The target was a VOC family protein from Microbacteriaceae.

Target sequence: MLKQMHAVLPAADLARARKYYHDVLGMDAAEEHEQGQLLTYYVDGSAFDIYQTENAGTAKNTQLCFGTDDLDAEMRTMRERGVVFEEFEIPGVMKTENGVVTDEESRTAWFRDSEGNFLCVTQRLDAGMRSGDRSPTDAQMGGGM

Starting minibinder: SEPDDDILEAIISYAIDQYTRQGPWTPRQRELVRRLIDYAERLADAVNASPAVRRQIATYRRILDRQ

The two are predicted to dock like this:
């Protein structure tokens, strides 16, 4: 029987990644495996790994999204710690405003970690669900509270 | 500023994932993804993008066409 799953991120330099996640994102590795070649992180009941590989930094897709109840506050903290959020405009389609793309349902910001992985932070704008039900699903979207 | 290929790929893949997880796409969501893919095709043509990039864009188009 299949059991729980979690995200796995590559790192070209795992020591650099460990330092980035600690210093910039405020996260500590909870477990260390394979003689230090794999680190496990827990975020609000969800998990992801970072593992050492020469193939890091080659993926172009968004690799992990964290959730938040307050995107502006989180971005302020992350900027103070050195995060540079992506800024872009796709004419007639969408653009960032102060690093944020806003649609009817969410606000989202993208950044890269020290290893070149594409990450995002998103805040849901469903006020009825937020005021009446702080779903564990929000937490599992990378801490979607 | 204009997004690079990496950011554009990240945006399209994220939108497809989020909209698919929420259930059937709304007409507005479908139109947004269509515009992103159209832009990606124009950019790929302008920079003479690799066959791998073109195949990925075609994959996104097939996903859109099924919505």

All structures and effects here were computed, not measured, with each outcome drawn from a comparison of predicted interfaces.

## Variant 1

With D4->I, S13->T and Q22->N, predicted affinity went sharply down from the starting parent sequence. The binder's D4 had formed a salt bridge with target R112, S13 had rested against target N61, and Q22 had grazed target E105. The variant could not be placed reliably on the target. Isoleucine cannot form that salt bridge, which may explain part of the drop.

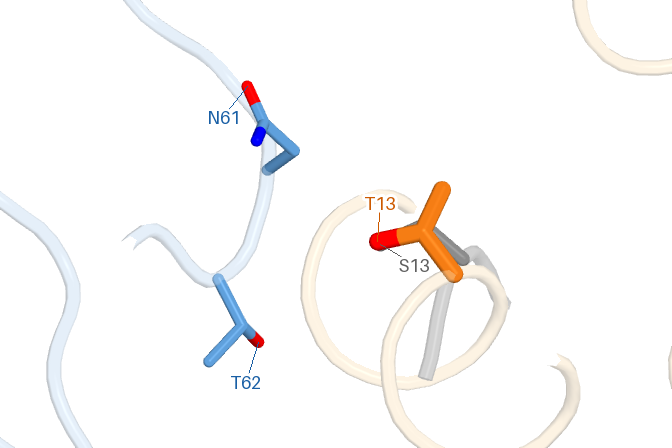
S13->T near target N61 and T62, with the old side chain in gray, the new one in orange and target residues in blue. Only one of the repeated predictions is pictured each time, with dashes for its possible hydrogen bonds; the text follows the consensus of the predictions, so the two can differ.

## Variant 2

Bearing Y14->W, E31->D and P51->D, the binder was predicted to bind about as strongly as before, so the parent stayed. On helix 1, Y14 had touched target T62, C65, W110 and C120, whereas tryptophan lay against T108 and W110. One aromatic ring apparently stood in for another. Binder positions 31 and 51 made no lasting contact in either form.

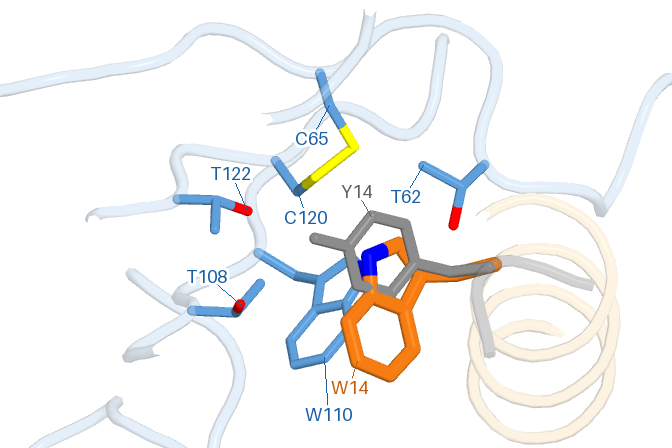
Y14->W among target T62, C65, T108, W110, C120 and T122.

## Variant 3

Against the target, the variant with S1->A, I7->F and R35->F was predicted to perform far worse than the parent. I7 had nestled against target E86, F88 and F118, while S1 and R35 had hydrogen-bonded to the target backbone at E87 and G92, respectively. No dependable binding mode emerged. A rigid ring at position 7 may have crowded its site, though losing the arginine could also have mattered.

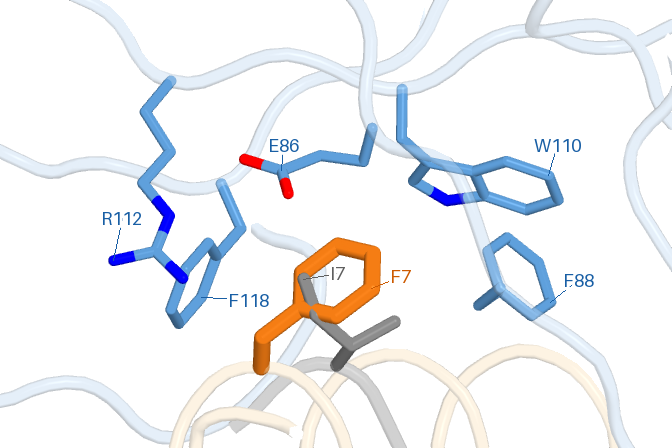
I7->F beside target E86, F88, W110, R112 and F118.

## Variant 4

Together, E9->Q, A10->E and Q18->L made predicted binding much weaker. E9 had leaned on target K60, and Q18 had brushed target R124. A10 had sat against target F118, its backbone hydrogen-bonded to K60 and T62. The variant's placement was uncertain, but such a close approach probably left little room for a charged glutamate.

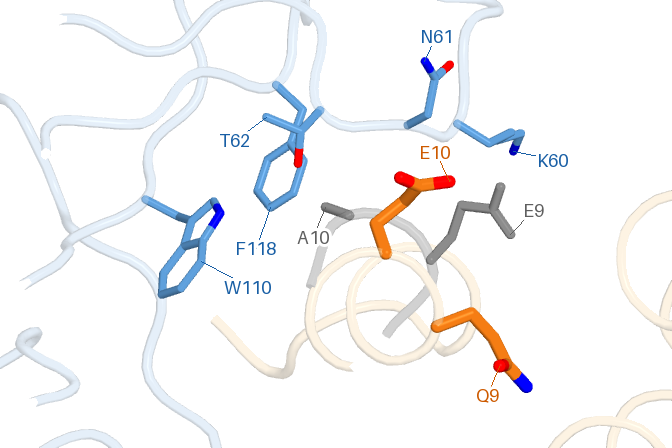
A10->E and E9->Q near target K60, N61, T62 and F118.

## Variant 5

Predicted affinity went down with P3->R, Q18->Y and Q22->H. Binder position 3 traded nonpolar packing against target F88 and I90 for a salt bridge with E86, and positions 18 and 22 lost their faint contacts. Some packing appeared elsewhere, but binder D4 lost its bridge to target R112, and S1 its backbone bond to target E89. Arginine may have unsettled the binder's N-terminal loop.

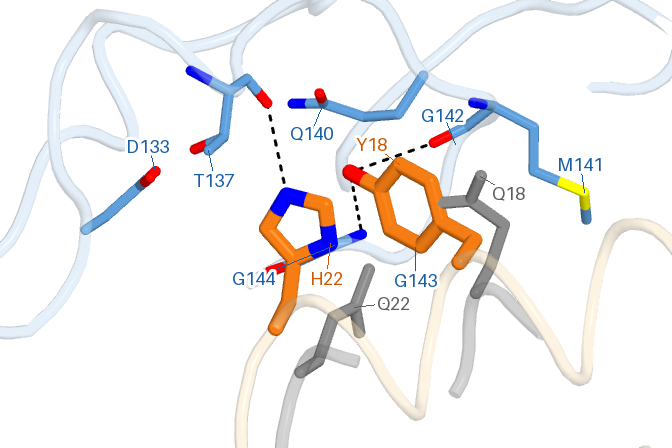
Q18->Y and Q22->H with target D133, T137, Q140 and M141.

## Variant 6

Carrying D6->Q, A10->Y and I11->W, the binder was expected to bind far less strongly. D6 had formed salt bridges with target K60 and R112, A10 had faced target F118, and I11 had met target F88 and M94. There was no trustworthy complex to inspect. Both the lost charge and the bulky rings on this closely packed helix face were plausible causes.

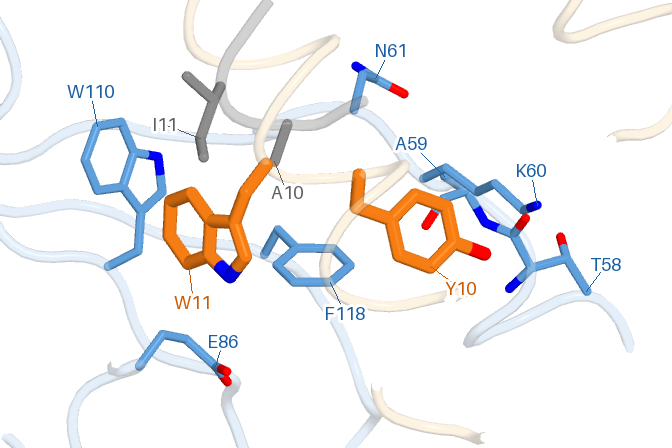
I11->W and A10->Y laid onto the parent's pose, near target K60, N61, E86, W110 and F118.

## Variant 7

The variant combining P3->I, A15->Y and R21->E far outperformed the parent in the predictions and became the new parent sequence. A15 had made no lasting contact, but tyrosine reached target M94 and W110, whose sulfur-containing and aromatic side chains suit a ring. I3 kept proline's contacts with target F88 and I90, E21 only grazed target Q140, and binder I11 moved from target M94 to W110. The added ring seemed the likeliest contributor, although it was not tested alone.

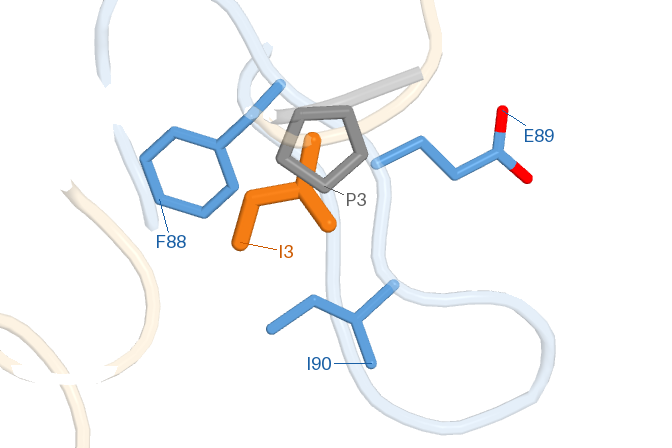
P3->I beside target F88, E89 and I90.

## Variant 8

I7->L, Q18->H and E21->M made no real difference to predicted binding and were not kept. Leucine preserved position 7's packing against target E86, F88 and F118 while losing W110, suggesting that the site accepted either aliphatic shape. Binder positions 18 and 21 gave up only marginal contacts.

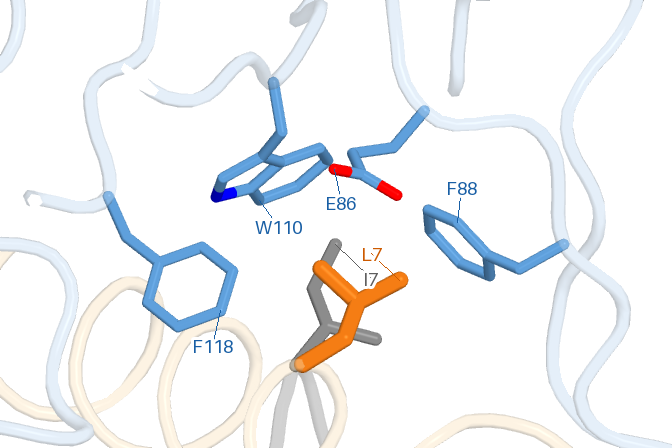
I7->L among target E86, F88, W110 and F118.

## Variant 9

With Y15->T, Q29->S and L36->Y, computed affinity fell steeply. In the parent, Y15 had covered target M94 and W110, while on helix 2, Q29 had hydrogen-bonded to target E105 and L36 had touched target V93 and M94. The variant found no convincing placement. Threonine was probably too short to replace the ring, and tyrosine at 36 may have been too large.

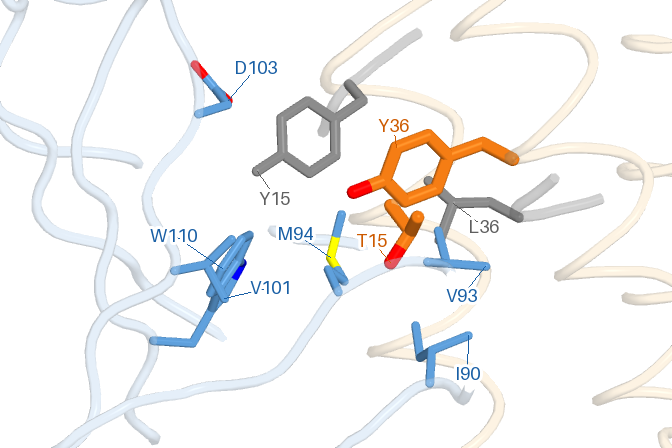
L36->Y and Y15->T laid onto the parent's pose, near target I90, V93, M94 and W110.

## Variant 10

Bearing Y14->M, Y15->V and L36->I, the binder was predicted to hold the target much more weakly. Both tyrosines had packed against target W110, Y14 had also hydrogen-bonded to target T122, and L36 had met target V93 and M94. The new complex was too uncertain to read, but removing both rings plausibly stripped away much of helix 1's grip.

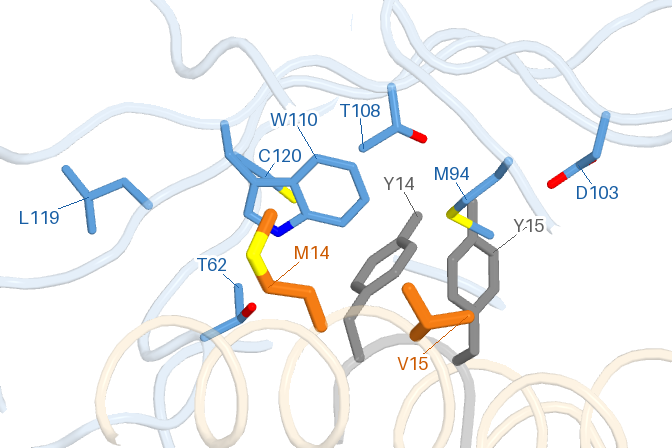
Y14->M and Y15->V laid onto the parent's pose, near target T62, M94, T108, W110 and C120.

## Variant 11

The S1->D, I3->V and E9->I variant performed on par with the parent in the predictions and was set aside. Valine still lay against target F88 and I90, and I9 touched target K60 as glutamate had. D1 turned a glancing contact into a backbone hydrogen bond with target E89, with no evident net benefit.

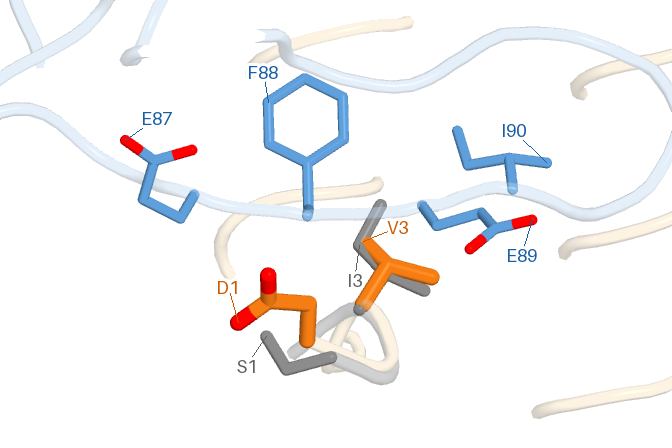
I3->V and S1->D along target E87, F88, E89 and I90.

## Variant 12

I7->L and E9->L made predicted binding stronger, and both entered the parent sequence. L7 kept target E86, F88 and F118 but lost W110, while L9 stayed against target K60, whose long hydrocarbon stem can accommodate a nonpolar neighbor. Binder L36 gained target I90, and A10 lost its backbone bond to target K60. These contacts did not clearly explain the gain, especially as I7->L had been part of a neutral result in variant 8.

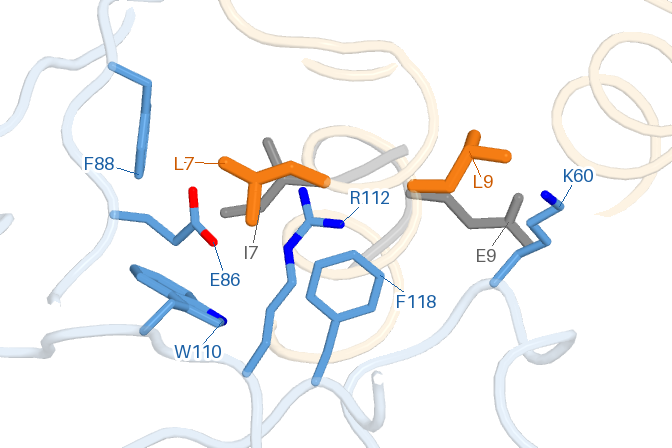
I7->L and E9->L near target K60, E86, F88, W110 and F118.

## Variant 13

Predicted affinity stayed flat with D5->I, Y14->W and Q29->R, and none was carried forward. Tryptophan covered tyrosine's patch and added packing against target T62 and T122, but lacked the hydrogen bond to T122. R29 formed a salt bridge with target E105, which glutamine had only brushed, and binder position 5 remained out of contact. Gains and losses may have cancelled.

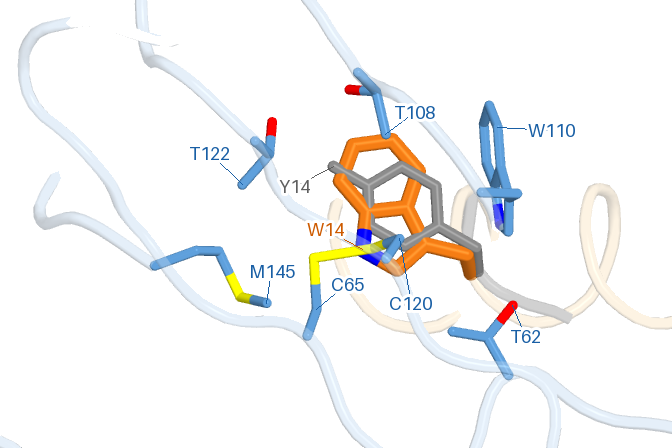
Y14->W with target T62, C65, T108, W110, C120 and T122.

## Variant 14

With D6->N and Y39->F, the binder had essentially unchanged modelled binding strength, so the parent stood. N6 kept target F118 but lost the packing and salt bridge with K60, which binder V53 now touched. F39 lay against target I90 and P91 just as tyrosine had, suggesting that the hydroxyl was dispensable.

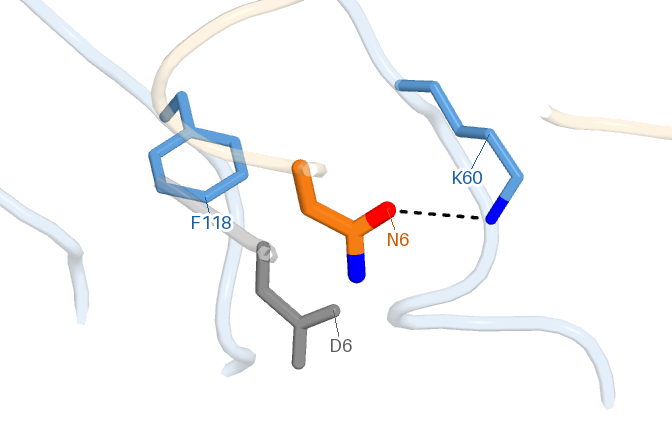
D6->N beside target K60 and F118.

## Variant 15

Against the target, the A10->G and L32->F variant was predicted to fare worse than the parent. Glycine made backbone hydrogen bonds to target K60 and T62 but lost alanine's packing against N61 and F118. F32 kept target M94 and added V93. The missing methyl group and glycine's tendency to loosen helices offered one explanation, though the larger residue at 32 could not be excluded.

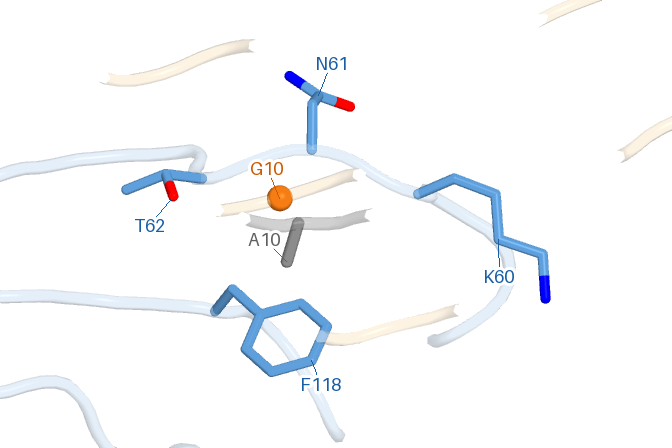
A10->G near target K60, N61, T62 and F118.

## Variant 16

I3->V and Y15->L made computed binding far weaker. Leucine still reached target M94 and W110, but the binder shifted: position 3 left target F88 and I90, L7 lost target F88, and D4 lost its bridge to target R112. Since valine had been tolerated in variant 11, suspicion fell on position 15, where a branched side chain may have seated the helix differently from a flat ring.

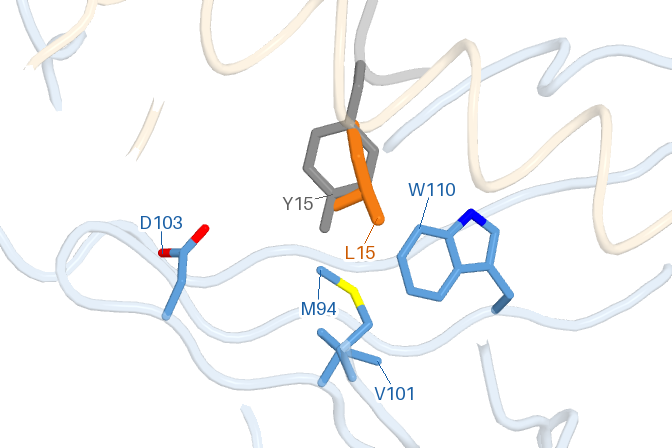
Y15->L among target M94, V101, D103 and W110.

## Variant 17

For D4->L, D6->S and R28->F, predicted affinity was down. The original residues had formed salt bridges with target R112, K60 and E104, respectively. L4 and F28 made no stable contact, S6 kept only target F118, and binder I3 came away from target F88 and I90. Charge pairing at position 4 may have helped hold the N-terminal loop in place.

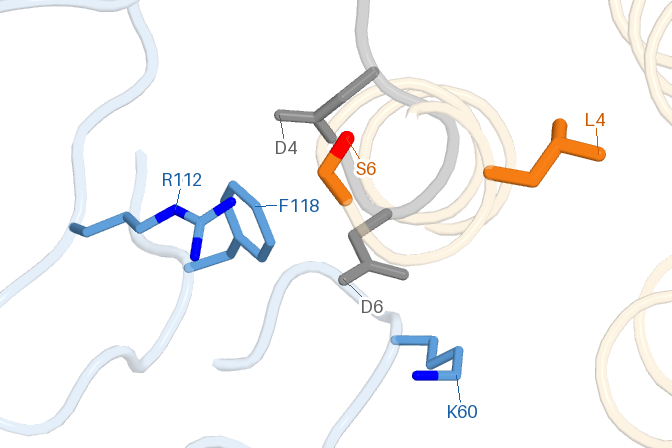
D6->S and D4->L near target K60, R112 and F118.

## Variant 18

Carrying Y15->F and R28->N, the binder was expected to bind about as well as the parent, which was retained. Phenylalanine kept target M94 and W110 and added D103, which binder Y19 also engaged. N28 replaced the salt bridge to target E104 with a hydrogen bond. At position 15, the ring appeared to matter more than its hydroxyl.

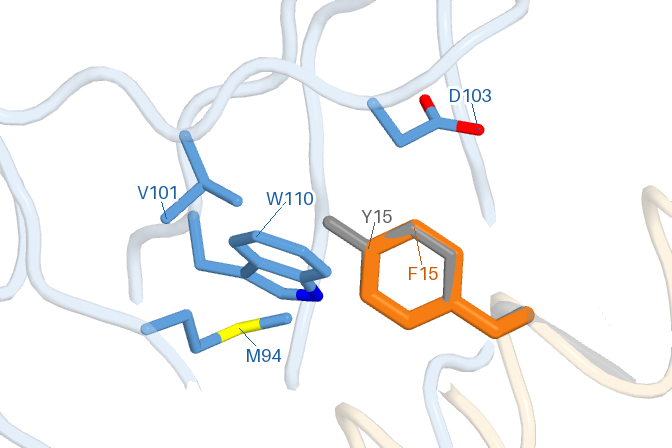
Y15->F with the parent laid onto the new pose, beside target M94, V101, D103 and W110.

## Variant 19

The variant with Y14->W, Y15->I and T59->R performed far worse than the parent in the predictions. I15 held target M94 but lost W110, W14 lacked tyrosine's hydrogen bond to target T122, and binder position 59 stayed out of contact. The binder shifted, pulling I3 off target I90. Tryptophan at 14 had been tolerated in variants 2 and 13, so the lost ring at 15 was the likelier cause.

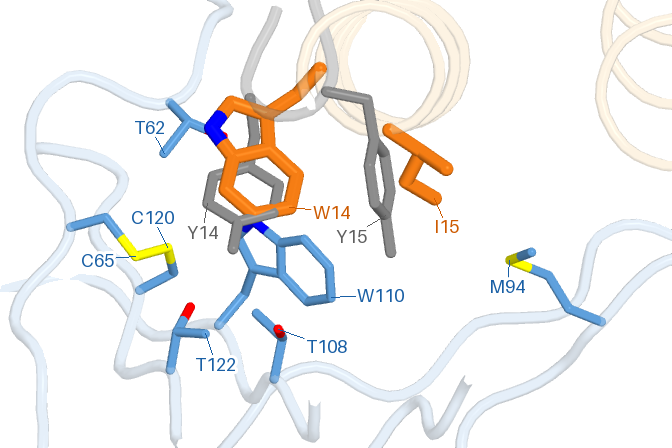
Y14->W and Y15->I near target T62, M94, T108, W110, C120 and T122.

## What the predictions favored

The best design overall was variant 12, which carried P3->I, I7->L, E9->L, A15->Y and R21->E and was predicted to bind far better than the start.

Final sequence: SEIDDDLLLAIISYYIDQYTEQGPWTPRQRELVRRLIDYAERLADAVNASPAVRRQIATYRRILDRQ

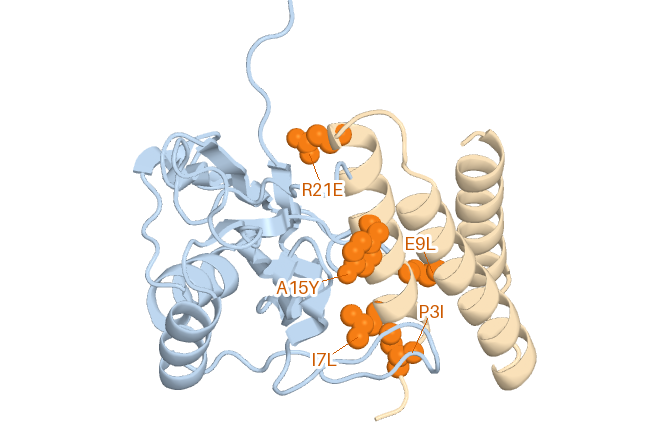
The whole final complex, with the target in pale blue, the binder in pale orange and side chains that differ from the start as orange spheres.

Helix 1 carried most of the interface. The predictions favored aromatic residues at binder positions 14 and 15, around target W110: tyrosine or tryptophan at 14, and tyrosine or phenylalanine at 15. They also favored aliphatic side chains at binder positions 3, 7 and 11 around target F88, and alanine at 10, where the helix came close to target T62 and F118. Leucine at 9 sat comfortably against target K60.

On helix 2, binder L32, R35, L36 and Y39 covered the target loop from I90 to M94, with phenylalanine also accepted at 39. Among the charges, binder D4 paired with target R112 looked most worth keeping, while asparagine was tolerated at binder positions 6 and 28.

Because substitutions came in groups, individual blame remained an inference. Still, the predictions argued against replacing the ring at binder position 15 with a branched side chain, putting glycine or a large residue at 10, placing arginine at 3, removing the acid at 4, or adding bulky rings at 7, 11 or 36.